Designing a helical minibinder against a bacterial SMc04008-like protein

A phenylalanine in a loop marked one end of the binding site on this bacterial SMc04008-like domain-containing protein. The rest of the site was largely helical, with leucines and valines set among charged side chains. The binder was a 68-residue miniprotein that met this surface with two helices. None of the binders was made or assayed, and all structures and outcomes were computed.

Target sequence: MTDTRTELEAAVFRRLVQHLRDRPEVQNIDLMNLAGFCRNCLSNWYADAAAEKGEPIDKEAARELVYGMPYAEWKARHQTEATPEQQAAFAAKQAAAHKA

Starting binder: SSSSSSDALRDFIKDFLKLVKDLKKMLEDYRDKNGGKDDGSDDDASLNKLIATLAAIEASLEEALAKT

Predicted starting complex, target first:
């Protein structure tokens, strides 16, 4: 019998990943500022989990699972230089985090 | 041009907020369906942590939307 909780967690992950794929214009710095994680965080967490289960995958393969294409290609197509507004928001979030 | 980028970010925040709410509701519905509260097991504690994490993200997104 498949564990329903495991299925729910997988469904959450897949929906989150698809949502991010549907919005490639949203930069990873935006996600960090909004939610405290980004696409690269998801790929690293996936790769770490795979390694912990004894089935390690290449980090680049994990990025492809999240981005839906080779990471170098995604960067070429979609990544932009952080704006002053994005940088200011990131600095403010970091300052707030350090006060705790 | 910058104006256009800000509009896209606001739109993403709204959509992401809806996603986060939907995911949280899905997990809450699962918990409530199993909410005979048989003992509040370790599994329930872990699920509650995920729900709390989504609630924190929801609050952050609502704050961001209010500022823009």
């Amino acid at each position: 019998m498949t564990d329903t909780r495991t299925e729910l967690e997988a469904a959450v992950f897949r929906r989150l990943v698809q949502h991010l794929r549907d919005r490639p214009e949203v930069q990873n710095i935006d996600l960090m500022n909004l939610a405290g994680f980004c696409r690269n965080c998801l790929s690293n967490w996936y790769a770490d989990a795979a390694a912990e289960k004894g089935e390690p995958i290449d980090k680049e393969a994990a990025r492809e699972l999240v981005y839906g294409m080779p990471y170098a290609e995604w960067k070429a197509r979609h990544q932009t230089e952080a704006t002053p507004e994005q940088q200011a928001a990131f600095a403010a979030k970091q300052a707030a985090a350090h006060k705790a | 041009s910058s104006s256009s980028s800000s509009d896209a970010l606001r739109d993403f925040i709204k959509d992401f907020l809806k996603l986060v709410k939907d995911l949280k509701k899905m997990l809450e519905d699962y918990r409530d369906k199993n909410g005979g509260k048989d003992d509040g097991s370790d599994d329930d504690a872990s699920l509650n942590k995920l729900i709390a994490t989504l609630a924190a993200i929801e609050a952050s997104l609502e704050e961001a939307l209010a500022k823009t």

Each round introduced two mutations into the parent sequence, the best binder up to that point, and compared the variant with it.

Round 1. The first variant carried Asp43→Lys and Ser60→Glu. In the binder's second helix, Asp43 had formed a salt bridge and a backbone hydrogen bond with target Arg5, while Ser60 had hydrogen-bonded to the backbone of target Leu34. This binder was predicted to bind far more weakly than the parent sequence. It could not be placed reliably on the target. Lysine probably turned attraction to Arg5 into repulsion, and glutamate could not donate a hydrogen bond as serine had.

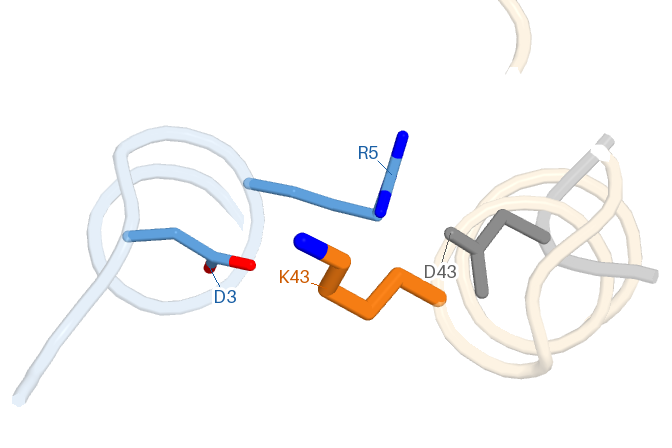
Asp43→Lys beside target Asp3 and Arg5, with the old side chain in gray, the new one in orange and target residues in blue. The close-ups each come from a single predicted structure, whose polar contacts are dashed; the text counts only contacts that most of the models share.

Round 2. Phe12→Asn and Ile13→Arg altered neighbors in the first helix. Phe12 had nestled among target His19, Leu20, Arg23, Val26, Leu31 and Leu34, and Ile13 had also touched Leu34. Predicted recognition of the target was much poorer, and no dependable complex emerged. Polar side chains presumably could not replace the nonpolar surface buried against this hydrophobic patch.

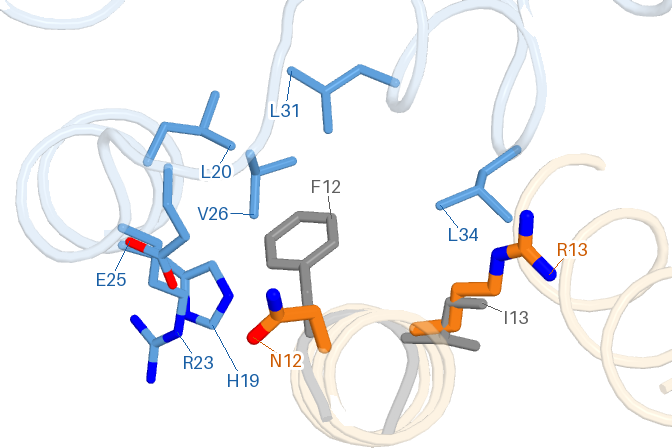
Phe12→Asn and Ile13→Arg near target Leu20, Val26, Leu31 and Leu34.

Round 3. Asp15→Arg and Leu23→Tyr also lay in the first helix, where Asp15 had paired with target Arg23 and Leu23 had rested against target Val12 and Arg15. When these mutations were introduced, modelled binding declined sharply and the binder's position became uncertain. Two arginines may have repelled each other, or tyrosine may have been too large for the leucine's place.

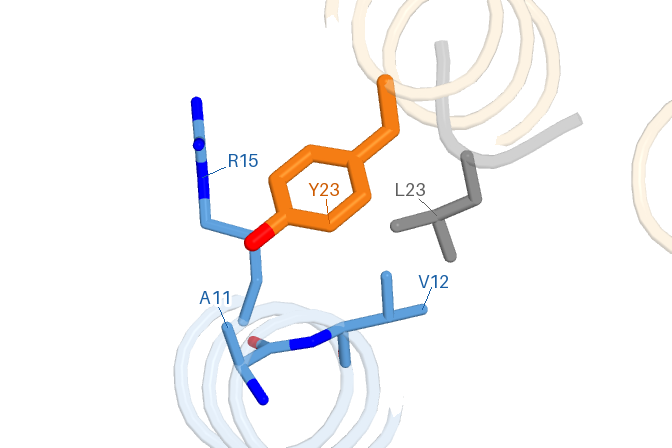
Leu23→Tyr with target Ala11, Val12 and Arg15.

Round 4. Met26→Ala shortened a first-helix side chain that had touched target Leu8, and Ala45→Glu changed a second-helix residue with no lasting target contact. The predicted outcome was a loss of affinity, with no well-defined binding mode. Alanine may have given up the Leu8 contact without offering another, although an effect of the glutamate could not be excluded.

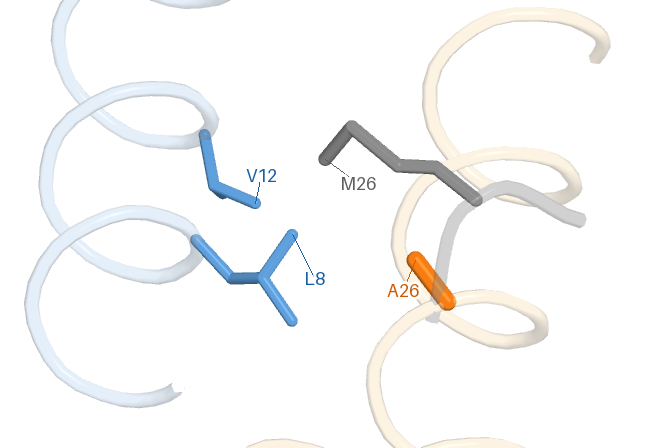
Met26→Ala with target Leu8 and Val12.

Round 5. Ser4→Leu was evaluated with Met26→Glu. Ser4, in the binder's N-terminal loop, had made no persistent contact, whereas Met26 had leaned on target Leu8. This binder was predicted to bind more strongly, and it became the parent sequence. Leu4 now lay against target Glu25 and Val26, and Glu26 formed a salt bridge with target Arg15. Binder Leu23 also reached target Leu16, while binder Leu9 left target Asp30. The added nonpolar contact, the charge pair or both could have explained the gain.

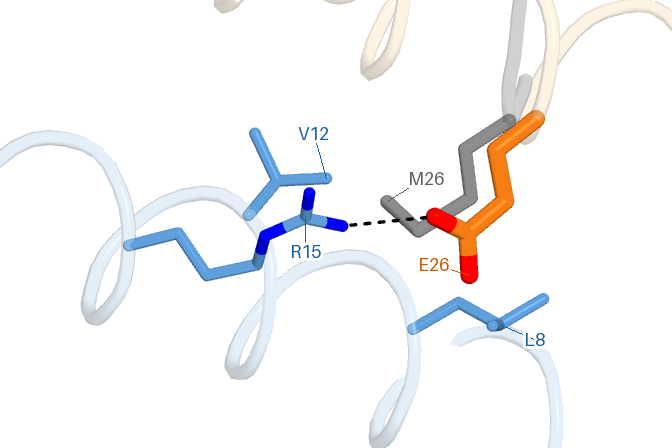
Met26→Glu with target Leu8, Val12 and Arg15.

Round 6. Phe16→Arg and Leu54→Lys placed a positive charge in each helix. Phe16 had contacted target Leu16, His19 and Phe37, while Leu54 had only grazed target Val12 and Leu16. In this variant, computed recognition was far poorer, and no convincing complex formed. Burying charges against a mostly nonpolar surface was the likely cost.

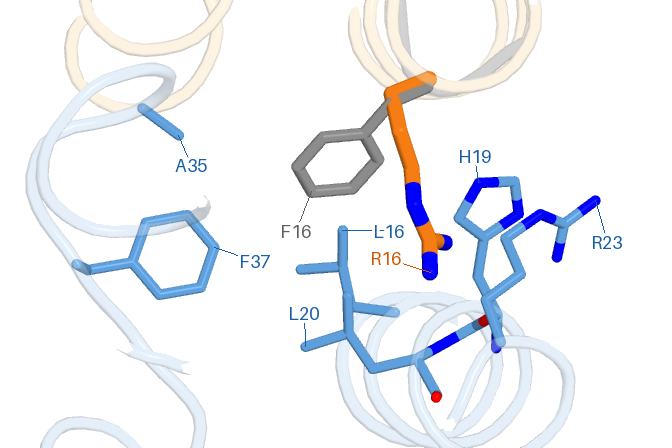
Phe16→Arg near target Leu16, His19 and Phe37, with the variant superimposed on its parent's pose.

Round 7. Tyr30→Phe removed the hydroxyl from a first-helix ring that lay against target Thr4, Arg5 and Leu8. Leu54→Phe enlarged the residue that skimmed target Val12 and Leu16. With both introduced, predicted binding held about steady, and the parent sequence was retained. Phe30 kept the tyrosine's partners, and Phe54 settled against Val12. Small gains elsewhere may have been offset by losses, which included hydrogen bonds from binder Ser46 and Leu47 to target Glu9.

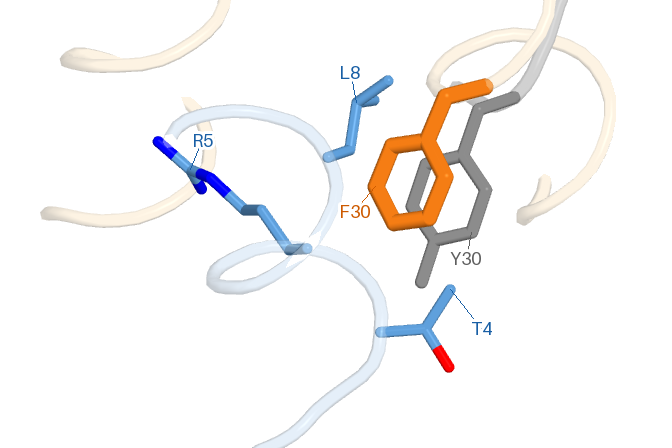
Tyr30→Phe with target Thr4, Arg5 and Leu8.

Round 8. Phe12→Leu was paired with Asp15→Pro. Phe12 had been seated against target Arg23, Val26, Leu31 and Leu34, while Asp15 only brushed target His19 and Arg23 in this parent. The predicted result was a large loss of affinity, without a settled orientation. Leucine may have underfilled the ring's site, but proline, which lacks a backbone amide hydrogen, could also have disrupted the first helix.

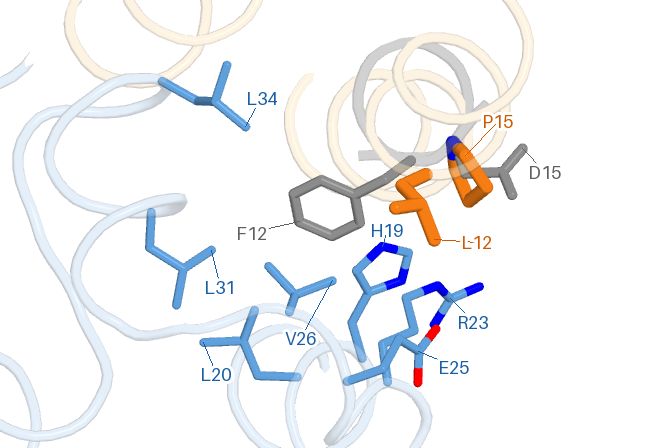
Phe12→Leu and Asp15→Pro near target His19, Arg23, Val26 and Leu34, overlaid on the parent's pose.

Round 9. Leu50→Phe and Ile57→Gln were evaluated in the second helix. Leu50 had touched target Glu9 and Val12, and Ile57 had lain against target Phe37. This binder was expected to bind far more weakly than the parent sequence, and its placement was unresolved. Glutamine was probably a poor partner for the aromatic ring, and the new phenylalanine may have fitted the leucine's space badly.

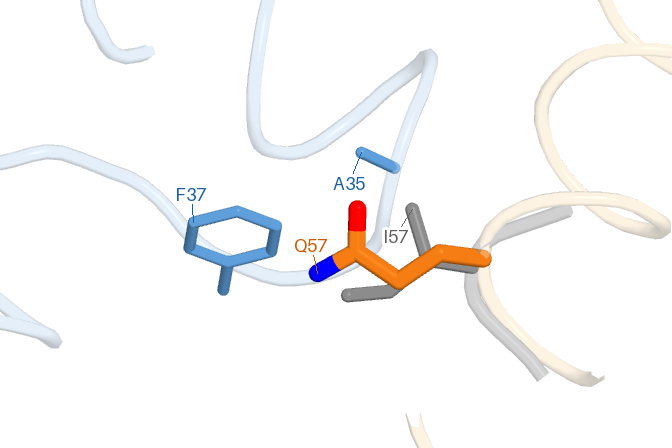
Ile57→Gln with target Ala35 and Phe37, shown in the parent's pose.

Round 10. Phe12→Ile and Ile13→Val kept both positions hydrophobic. The original residues had shared target Leu34, with Phe12 also reaching target Arg23, Val26 and Leu31. Predicted recognition was much poorer in this variant, which yielded no trustworthy complex. Hydrophobicity alone seemed insufficient, perhaps because the smaller side chains covered too little of the patch.

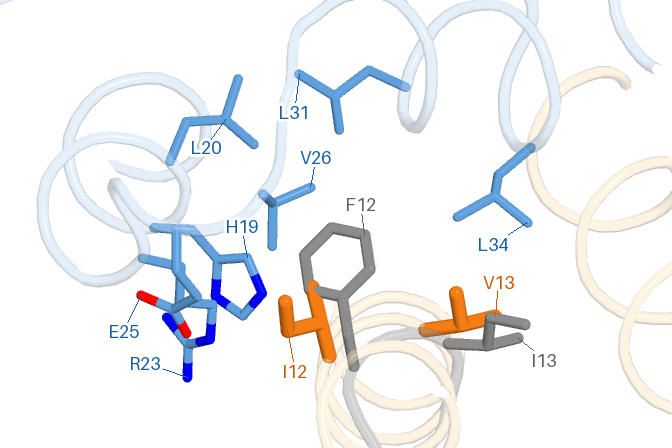
Phe12→Ile and Ile13→Val near target Val26, Leu31 and Leu34, superimposed on the parent's pose.

Round 11. Leu50→Thr and Ile57→Tyr replaced the binder residues facing target Glu9 and Val12, and target Phe37, respectively. Once they were introduced, modelled binding fell steeply and no clear arrangement remained. Threonine offered less nonpolar surface and favors helices less than leucine does, while tyrosine may have crowded Phe37.

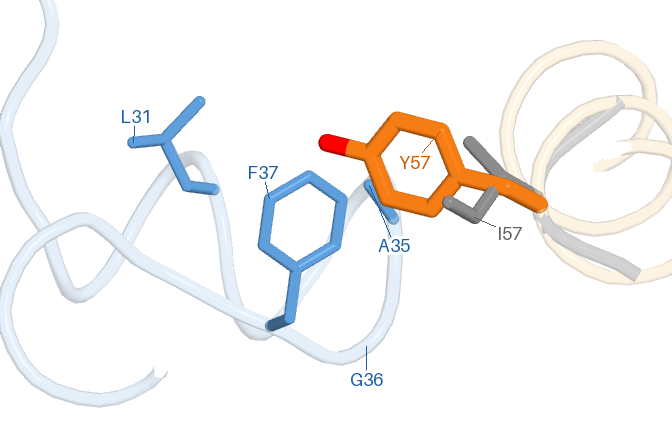
Ile57→Tyr near target Leu31, Ala35 and Phe37, laid onto the parent's pose.

Round 12. Ile13→Phe enlarged a residue touching target Leu34, and Asp44→Glu lengthened a second-helix residue that formed a salt bridge with target Arg5. The computed outcome was a large loss of affinity, with the binding mode left in doubt. Since glutamate preserved the charge, a poor fit of the ring beside Leu34 seemed the likelier cause, though neither mutation was examined alone.

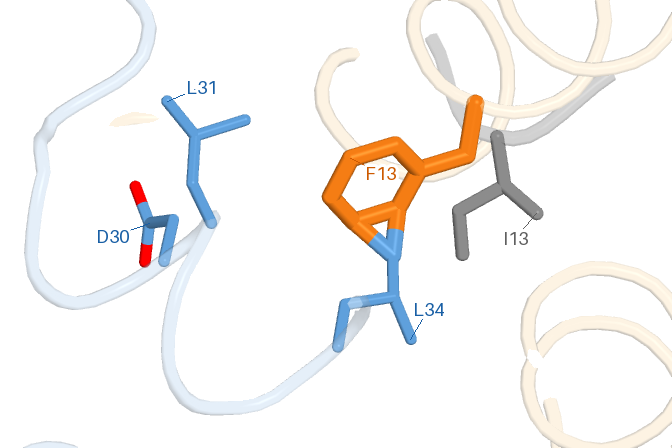
Ile13→Phe with target Asp30, Leu31 and Leu34.

Round 13. Leu19→Trp was evaluated with Asp44→Leu. Leu19, in the first helix, had contacted target Arg15, Leu16 and His19, and Asp44 had paired with target Arg5. This binder was predicted to bind much more weakly and could not be positioned with confidence. Tryptophan may have been the wrong shape for the site, and leucine could not sustain a salt bridge.

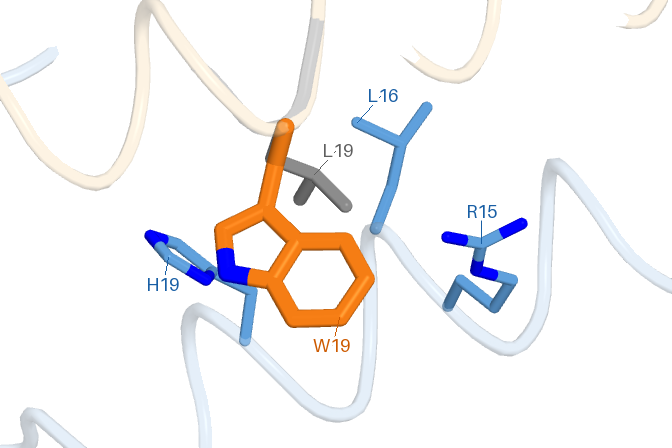
Leu19→Trp with target Arg15, Leu16 and His19, overlaid on the parent's pose.

Round 14. Leu4→Asn and Leu61→Phe lay near opposite ends of the binder chain. Leu4 had covered target Glu25 and Val26, while Leu61 had met target Leu34 and Ala35. In this variant, predicted recognition was far poorer, and the models gave no firm complex. Asparagine probably surrendered the loop's nonpolar contact, and phenylalanine may have fitted poorly beside Ala35.

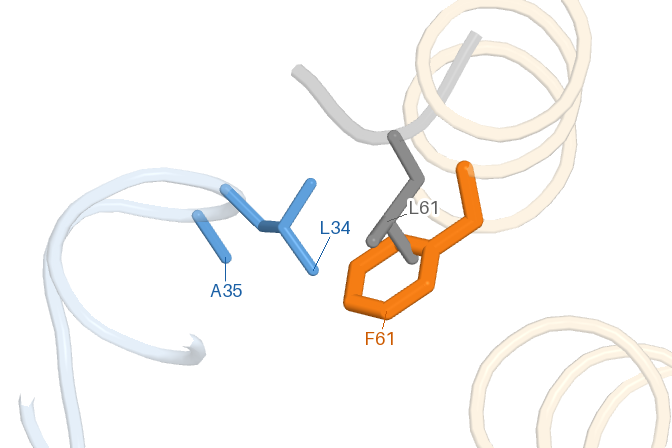
Leu61→Phe with target Leu34 and Ala35.

Round 15. Leu19→Gln was combined with Ile57→Tyr. Leu19 had faced target Arg15, Leu16 and His19, and Ile57 had faced target Phe37. When the pair was introduced, computed binding dropped markedly, leaving no reliable pose. Glutamine may have been too polar beside Leu16. Tyr57 had now accompanied two large losses, which cast suspicion on it without isolating its effect.

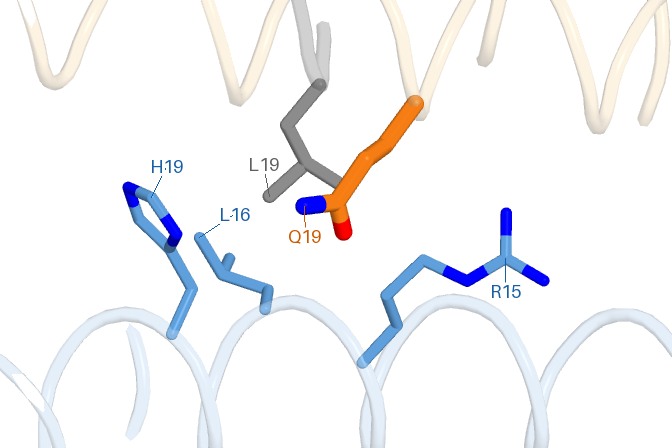
Leu19→Gln with target Arg15, Leu16 and His19.

Round 16. Leu47→His and Leu54→Phe both lay in the second helix. Leu47 had touched target Arg5 and made a backbone hydrogen bond with target Glu9, while Leu54 had sat loosely near target Val12 and Leu16. The predicted outcome was a gain of affinity, and this variant became the parent sequence. His47 kept the Arg5 contact and hydrogen-bonded to Glu9, and Phe54 pressed against Val12. Binder Asp43 regained its salt bridge to Arg5, although binder Ser46 lost its bond to Glu9. Because Phe54 had brought no net gain in round 7, histidine's fit between two charged residues was a plausible, if unproven, explanation.

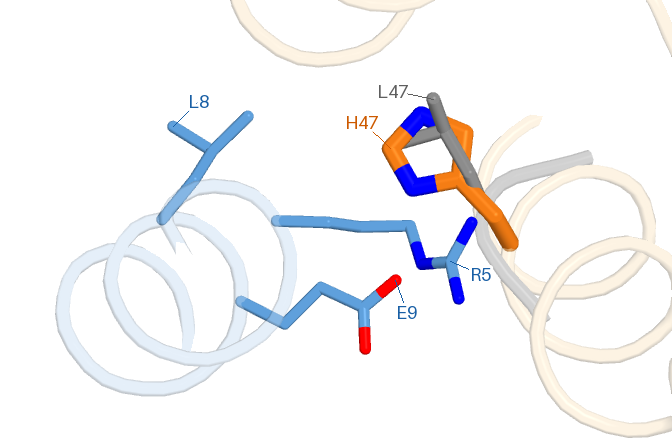
Leu47→His with target Arg5, Leu8 and Glu9.

Round 17. Tyr30→Phe was evaluated with Ser46→Arg. Tyr30 had rested on target Arg5 and Leu8, and Ser46, in the second helix, no longer held a stable contact. This binder was predicted to bind more strongly than the parent sequence and replaced it. Phe30 kept the same partners, while Arg46 formed a salt bridge with target Glu9. That attraction may have outweighed the like charge of nearby target Arg5, although the lost hydroxyl could also have contributed.

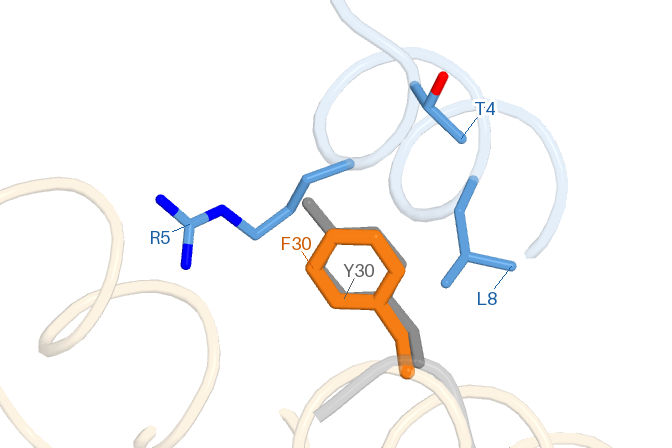
Tyr30→Phe with target Thr4, Arg5 and Leu8.

The round 17 variant was the best overall, with a confidently modelled interface and far stronger predicted binding than the starting binder. It carried Ser4→Leu, Met26→Glu, Tyr30→Phe, Ser46→Arg, Leu47→His and Leu54→Phe.

Final binder: SSSLSSDALRDFIKDFLKLVKDLKKELEDFRDKNGGKDDGSDDDARHNKLIATFAAIEASLEEALAKT

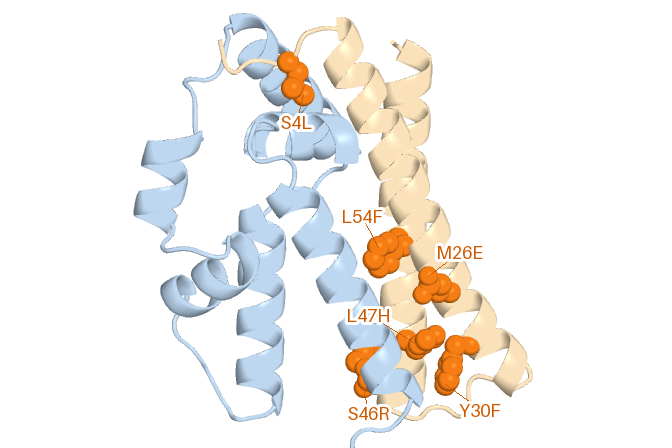
The whole final complex, with the target in pale blue, the binder in pale orange and side chains that differ from the start as orange spheres.

The predictions favored a closely fitted hydrophobic center. Binder Phe12 covered target Val26, Leu31 and Leu34, and binder Phe16 met target Leu16, His19, Leu20 and Phe37. Around these rings, aliphatic side chains were preferred at binder positions 13, 19, 23, 50, 57 and 61. Binder Leu4 extended the nonpolar contact to target Val26, while phenylalanines at binder positions 30 and 54 were accommodated against target Leu8 and Val12, respectively.

At the edges, the predictions favored complementary polar groups: binder Asp43 and Asp44 for target Arg5, binder Glu26 for target Arg15, and binder His47 and Arg46 for target Glu9. Because mutations came in pairs, these preferences remained inferences. The changes to avoid, on the computed evidence, were charged or polar residues in the hydrophobic center, smaller replacements for binder Phe12, bulky rings in place of well-seated aliphatic residues, proline within a helix, and removal of the acidic partners of target Arg5.